User: The target is a bacterial protein with a family 3 solute-binding domain, and the binder is an 85-residue minibinder.

Target sequence: MKSCLPLVVAALLGLTHLAEARSLVAIRDSGVLGLCAHPNSLPFANKAGDPPGFQIELGNAFARELGVSLRPDWIITQYQMRSAGCDIVLDVIADREAQGETNLRISKPYYRTGVVLAVPPGSRLTSFKSLDEHSKVGVLVGSMAAMTLGRRHVPTSTFGFEVDSLEALANHEIDAAAVTPTAASYFNLTHPDKMVRILELDESEADLNWNVAVGMVRPDDRLREAIDGALDRFRTNGTINRIYERYGVVLQAPR

Starting design: MPFIYFKDKDVDLQLKQLEKLLKKVDKDDEELKELRKLIKKHEKKDPNFKIEGIGMHIYEGKLYVDIAFYENGEEVIREFKIKMK

Here is the predicted structure of the unmutated complex.
Amino acid sequence: MKSCLPLVVAALLGLTHLAEARSLVAIRDSGVLGLCAHPNSLPFANKAGDPPGFQIELGNAFARELGVSLRPDWIITQYQMRSAGCDIVLDVIADREAQGETNLRISKPYYRTGVVLAVPPGSRLTSFKSLDEHSKVGVLVGSMAAMTLGRRHVPTSTFGFEVDSLEALANHEIDAAAVTPTAASYFNLTHPDKMVRILELDESEADLNWNVAVGMVRPDDRLREAIDGALDRFRTNGTINRIYERYGVVLQAPR
Amino acid sequence: MPFIYFKDKDVDLQLKQLEKLLKKVDKDDEELKELRKLIKKHEKKDPNFKIEGIGMHIYEGKLYVDIAFYENGEEVIREFKIKMK
Repeated sequence: MKSCLPLVVAALLGLTHLAEARSLVAIRDSGVLGLCAHPNSLPFANKAGDPPGFQIELGNAFARELGVSLRPDWIITQYQMRSAGCDIVLDVIADREAQGETNLRISKPYYRTGVVLAVPPGSRLTSFKSLDEHSKVGVLVGSMAAMTLGRRHVPTSTFGFEVDSLEALANHEIDAAAVTPTAASYFNLTHPDKMVRILELDESEADLNWNVAVGMVRPDDRLREAIDGALDRFRTNGTINRIYERYGVVLQAPR
Repeated sequence: MPFIYFKDKDVDLQLKQLEKLLKKVDKDDEELKELRKLIKKHEKKDPNFKIEGIGMHIYEGKLYVDIAFYENGEEVIREFKIKMK
């Protein structure tokens, strides 16, 4: 005898998913928290899993707080989030206007980052303001660094990965790399024989530093509260700092 | 890599960055030809077509390009995967 219960349940769940798919209850019922991440973006994330990247480790910490497993949903560009079906994304700029195109709801911020210059140890470069038309600066394709330096007409070399920009710097092919401080710190951790000097975040560069938060895809109030509550606990018990320290990263507090 | 929306996004700057990467791809890739058709359509300033944003990244020997655009009032995203040299 055919069972009518599975068809009725599937139809009801299908209607629910069309309207409001990202509730805390739906996540707990499915048993998974979906995280959008790039499969080859160490120190952020790594599909190969050795190491997994701090986004995967923090994502697992969130999943444990919710009583579910983490499902990485691998994306290559930000436009793939629309079809990926993930619930969250990490390291999102904590600025509502910046998230206008993505329609992400943002959590409380959990650290401060941006774009820094990495330079050779003996370099005379001290800030973005010391760059000129003769400076060769490596940038990651599609990054805030690429956009901002492009507007300023700074000569740039475009790379597919931040690590390639840092290797080019260490090989003296370029004068500086405009990179996240997290990628530069991880490079030094993993390349102790060719360490670079990492300049500090320049707070006068409004377009090159920001707080980061968890981005949530159409969350209900319960999911937002659960994510913020988990962040408060992670700060109090040191979970976020311990995760990032494994990658050689000392975080700045959000401002 | 963080997925970040730009403040004051400038599509023409994104296109300049894309053109630098297109110098490194397989010139005979069939998707490259279709990508260049969209770029030309934007450059002609057709009032019914406008590129709104570009996502680009290199992964597994391919340049990934996502073009977000309006065509006849409809928002569309097209994905291109172009072989690197």

How does the binder sit?

Reply: Its N-terminal loop lays Phe3 against target Ala37, His38 and Ile75, and Phe6 against target Met144 and Met147. Its first helix runs past target Val141, Met147 and Thr158, while its strands cover target Ile76, Thr77 and Tyr79. All structures and binding changes here are computed, with none confirmed by measurement.

User: Binder Lys7 touches target Ala98, Lys9 forms a salt bridge with target Glu101, and Tyr59 rests on target Pro39, Asn40 and Ile76. Should Lys7Ile+Lys9Ser+Tyr59Val go into affinity maturation?

Reply: No; it is predicted to undermine binding. Ile7 adds target Ile93, but Ser9 loses the salt bridge and Val59 only grazes the target. Those losses may outweigh the new packing.

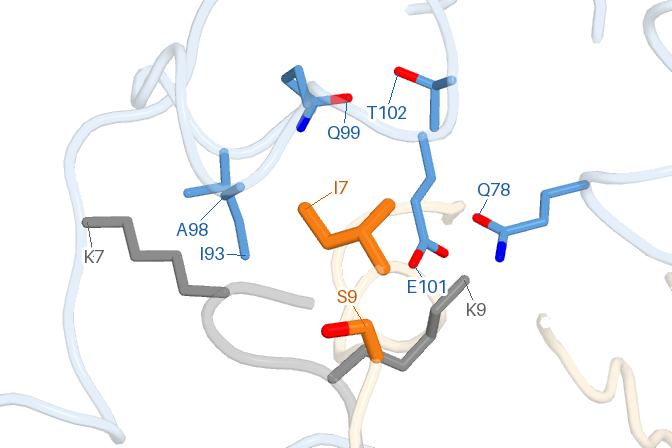
Lys7Ile and Lys9Ser near target Ile93, Ala98 and Glu101, with the old binder laid onto the new pose, old side chains gray, new ones orange and target residues blue. Only one of the repeated predictions is pictured each time, with dashes for its possible hydrogen bonds; some don't hold up in repeat predictions, and the text doesn't count them.

User: Binder Pro2 touches target Phe44 and Asp91, Ile4 meets target Ile93, Met144 and Trp210, and Gly53 skims target Tyr79. Is Pro2Ser+Ile4Arg+Gly53Pro a gain or a loss?

Reply: A large predicted loss. Ser2 and Pro53 make no lasting contact, Arg4 only brushes the target, and binder Glu75 loses its salt bridge to target Arg82. A charge may suit that hydrophobic patch poorly, or proline may disrupt the strand.

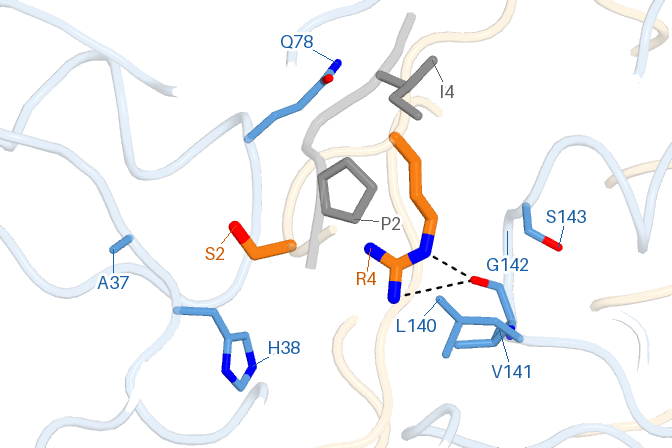
Ile4Arg and Pro2Ser, with target His38, Gln78 and Leu140.

User: Binder Gly55 lightly touches target Thr77 and Tyr79. Is Gly55Val an upgrade?

Reply: No, a predicted downgrade. Valine packs against both and target Gln78, while binder Glu79 loses its hydrogen bond to target Gln80. The branched side chain may crowd a spot where the strand needs to lie close.

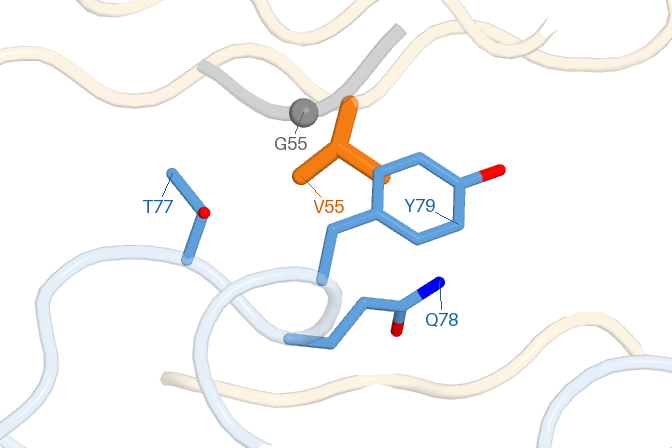
Gly55Val beside target Thr77, Gln78 and Tyr79.

User: Binder Lys9 pairs with target Glu101, Asp10 grazes target Met147 and Arg151, and Met56 touches target Val141. Should Lys9Phe+Asp10Ala+Met56Gln go forward?

Reply: No; modelled binding is much weaker. Phe9 trades the salt bridge for target Met147 and Arg151, Ala10 has no steady partner, and Gln56 stays on target Val141. Losing two loop charges could matter, as could placing a polar amide against valine.

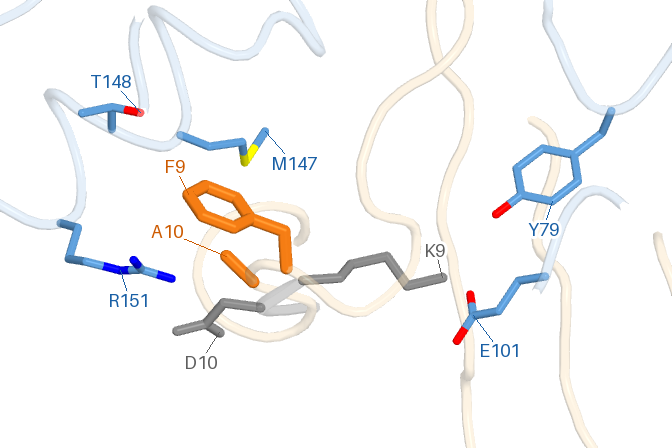
Lys9Phe and Asp10Ala, with target Glu101, Met147 and Arg151.

User: In the binder's helix, Leu13 sits against target Met147, Gly150 and Arg151. Is Leu13Trp a gain or a loss?

Reply: A large loss, by prediction. Tryptophan reaches target Ala146 but leaves Arg151, and binder Gln14 comes off target Met147. The ring is probably too bulky for the helix to seat well.

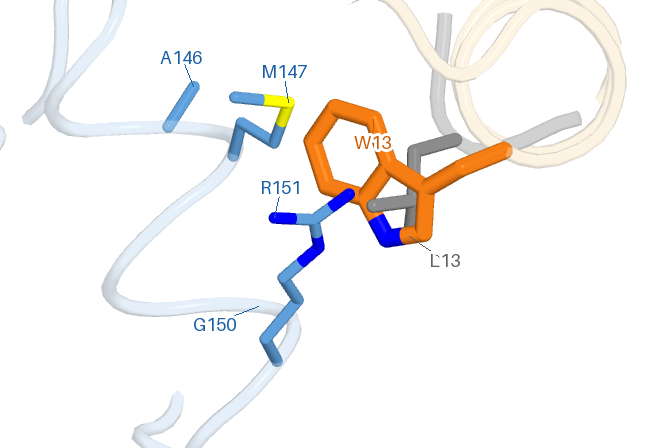
Leu13Trp among target Ala146, Met147, Gly150 and Arg151.

User: Binder Phe3 nestles among target Ala37, His38, Ile75, Thr77 and Gln78, Gln17 hydrogen-bonds to target Thr158, and Tyr59 covers target Pro39, Asn40 and Ile76. Is Phe3Leu+Gln17Met+Tyr59Phe an upgrade?

Reply: No, a computed downgrade. Leu3 leaves that site, Met17 swaps the hydrogen bond for packing against target Ala146 and Met147, and Phe59 exchanges target Asn40 for His38 and Phe161. Losing the Phe3 contacts is a plausible cause, though it is not isolated.

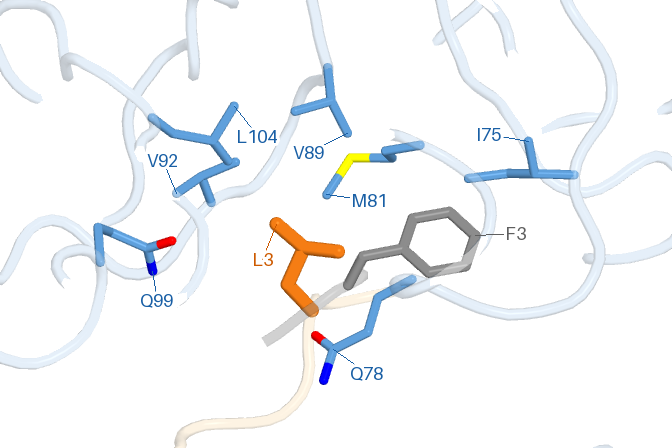
Phe3Leu, with target Ile75, Gln78 and Val92.

User: Binder Phe3 occupies that same site, Ile77 touches target Tyr79 and Arg82, and binder Glu79 hydrogen-bonds to target Gln80. Should Phe3Tyr+Ile77Asn+Glu79Asp go into affinity maturation?

Reply: No; it is expected to weaken binding. Tyr3 relocates toward target Phe44 and Trp210 and hydrogen-bonds to target Thr113. Binder Asn77 and Asp79 keep almost no contact, which the ring's new position may not offset.

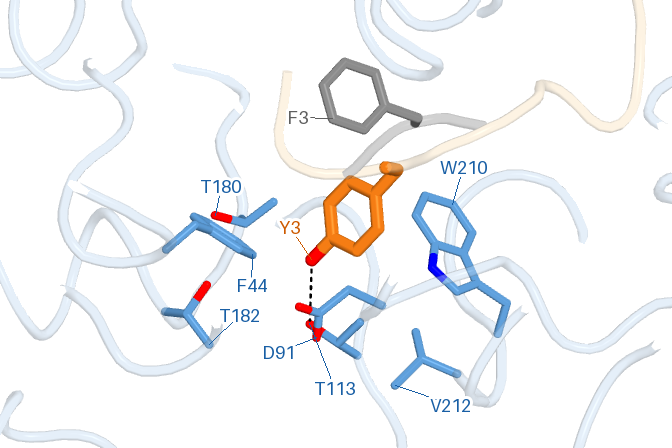
Phe3Tyr, with target Phe44, Asp91, Thr113 and Trp210.

User: Binder Phe6 lies on target Gly142, Met144 and Met147, Leu13 on target Met147, Gly150 and Arg151, and Met56 on target Val141. Is Phe6Lys+Leu13Lys+Met56His a gain or a loss?

Reply: A large predicted loss, and the pose shifts. Lys6 contacts target Ile93, Met144 and Trp210, Lys13 keeps only target Met147, and His56 stays on target Val141. This methionine-rich surface probably prefers hydrophobic partners to lysines.

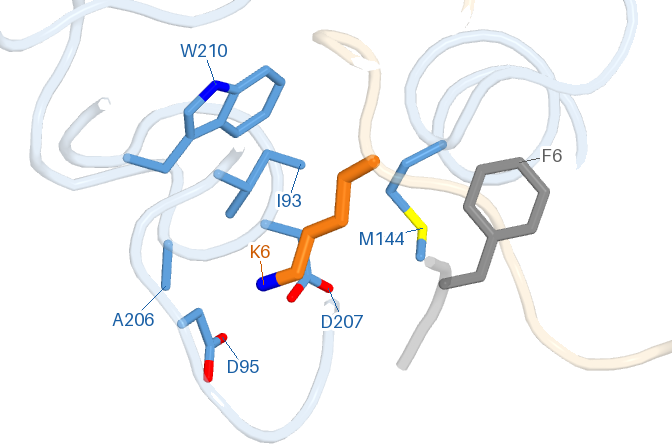
Phe6Lys near target Ile93, Met144 and Trp210, with the old binder laid onto the new pose.

User: Binder Asp66, on the second strand, hydrogen-bonds to target Thr77 and touches target Tyr79. Is Asp66Ser an upgrade?

Reply: Yes, a predicted upgrade, and this variant replaces the starting design as the incumbent. Serine keeps both interactions, perhaps without the cost of stripping water from a carboxylate. Elsewhere, binder Met1 moves onto target Phe44 and Asp91, and binder Glu79 loses its bond to target Gln80.

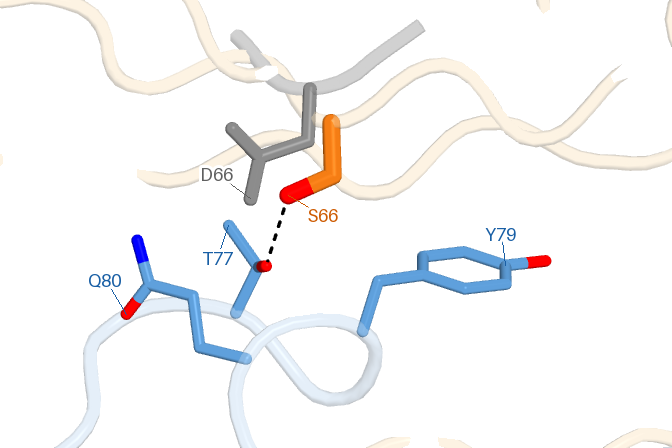
Asp66Ser beside target Thr77, Tyr79 and Gln80.

User: In the incumbent, Gln17 hydrogen-bonds to the backbone of target Ala146, Gly55 skims target Thr77 through Tyr79, and Tyr59 still covers target Pro39, Asn40 and Ile76. Should Gln17Leu+Gly55Ser+Tyr59Leu go forward?

Reply: No; predicted binding falls sharply. Ser55 gains a hydrogen bond to target Gln78, but Leu17 cannot make glutamine's, and Leu59 touches only target Asn40 and Phe161. Crowding at binder position 55 would fit the valine result, though any of these edits could contribute.

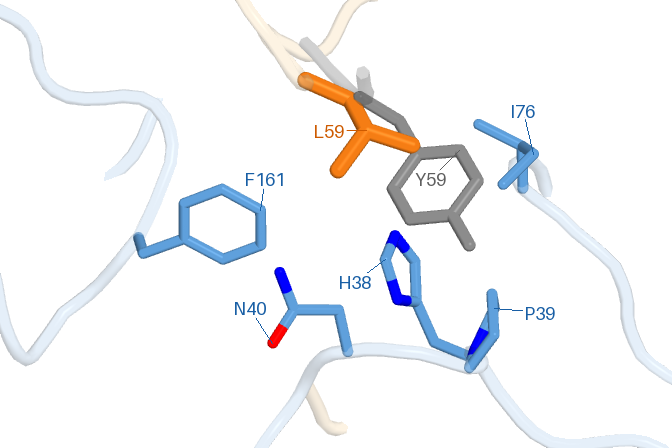
Tyr59Leu, with target Pro39, Asn40, Ile76 and Phe161.

User: Binder Arg78, on the third strand, has no lasting target contact. Is Arg78Lys a gain or a loss?

Reply: Neither; the prediction is a wash, so the incumbent stays. Lysine finds no partner either, and keeping the same charge outside the interface probably changes little.

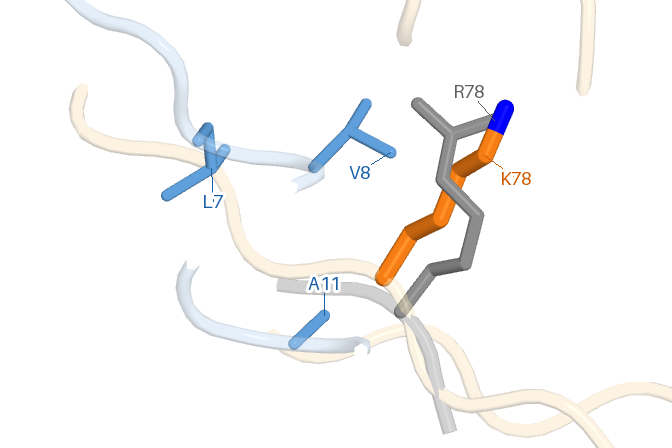
Arg78Lys, with target Leu7, Val8 and Ala11.

User: Binder Leu13 touches target Met147, Gly150 and Arg151, Leu21 meets target Val141, and Ala68 meets target Tyr79. Is Leu13Asp+Leu21Val+Ala68Leu an upgrade?

Reply: No, a modelled downgrade. Asp13 forms a salt bridge with target Arg151 but loses Gly150, while Val21 and Leu68 keep their partners. The charge pair may not repay the loss of leucine's hydrophobic surface, though the two size changes could also matter.

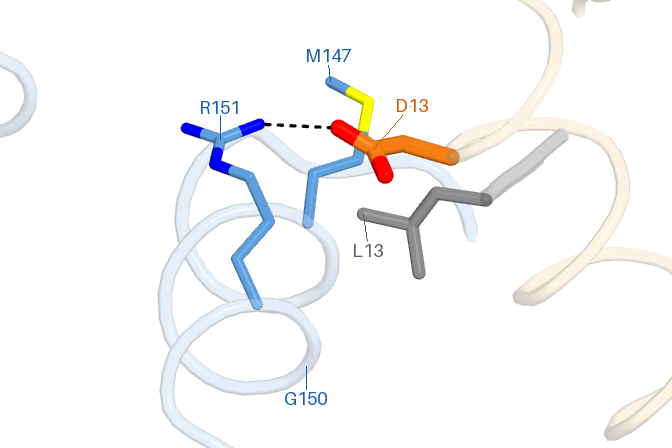
Leu13Asp beside target Met147, Gly150 and Arg151.

User: The backbone of binder Asp8 hydrogen-bonds to target Arg151. Should Asp8Glu go into affinity maturation?

Reply: Optional; predicted binding is about the same, and the edit is not kept. Glu8 makes the same backbone bond, which presumably depends little on side-chain length.

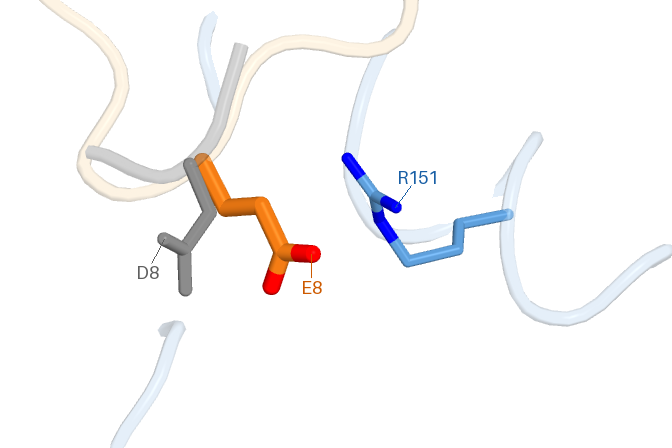
Asp8Glu beside target Arg151.

User: In the incumbent, Lys9 has no steady target partner. Is Lys9His a gain or a loss?

Reply: A computed wash, leaving the incumbent in place. His9 hydrogen-bonds to target Glu101, and binder Asp8 gains a salt bridge with target Arg151. The contacts do not explain the lack of benefit.

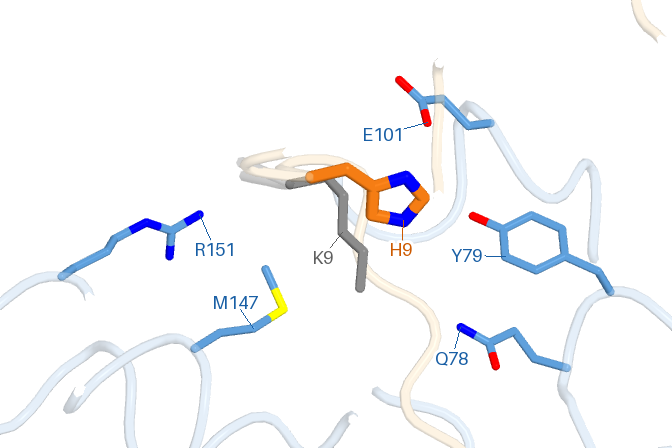
Lys9His, with target Glu101, Met147 and Arg151.

User: Binder Ile4 now only brushes target Gln78 and Met144, Gln17 bonds to the backbone of target Ala146, and His57 rests on target Ile76. Is Ile4Gly+Gln17Glu+His57Gly an upgrade?

Reply: Yes, a predicted upgrade, and the new incumbent. Glu17 lies against target Val141 and Ala146 and hydrogen-bonds to the backbone of target Gly142. The glycines make little or no contact, but binder Lys20 gains target Thr158 and binder Ile58 gains target Phe161. Glutamate may seat the helix better, or removing side chains may let neighbours settle; no edit can be credited alone.

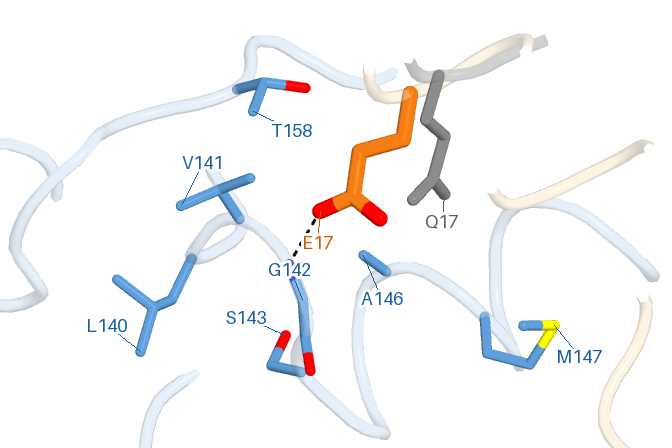
Gln17Glu, with target Val141, Gly142, Ala146 and Thr158.

User: Which design is best overall?

Reply: The one carrying Ile4Gly+Gln17Glu+His57Gly+Asp66Ser. It is predicted to bind far better than the start, with a confidently modelled interface.

Final design: MPFGYFKDKDVDLQLKELEKLLKKVDKDDEELKELRKLIKKHEKKDPNFKIEGIGMGIYEGKLYVSIAFYENGEEVIREFKIKMK

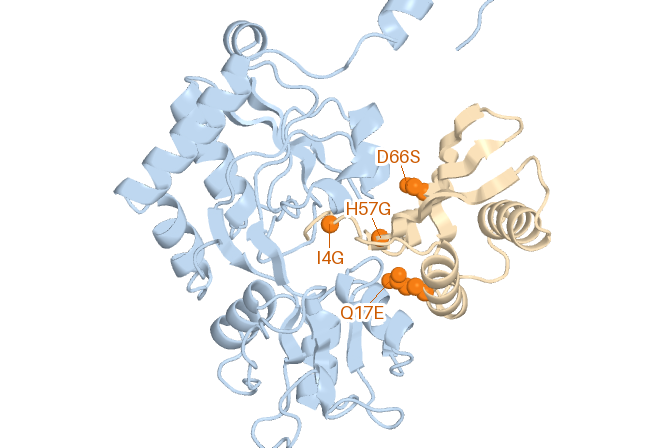
The whole final complex, with the target pale blue, the binder pale orange and side chains that differ from the start as orange spheres.

User: What does this target want from a binder?

Reply: The predictions favor aromatic rings at three binder positions: Phe3 by target His38 and Ile75, Phe6 on target Met144 and Met147, and Tyr59 on target Pro39 and Ile76. They also favor hydrophobic Leu21 and Met56 on target Val141, and Ile77 on target Tyr79. All those preferences are inferred from combined edits, as is the case for a hydrogen-bonding residue at binder position 17 and for dispensable side chains at 4 and 57.

Single edits give firmer guidance: a medium-sized hydrophobic leucine at binder position 13, glycine at 55, and a small, neutral serine at 66 that bonds to target Thr77. The predictions argue against added bulk at 13 or 55 and, less certainly, against charges at 6 or 13. New contacts alone are a poor guide, since several variants gain them while their predicted binding falls.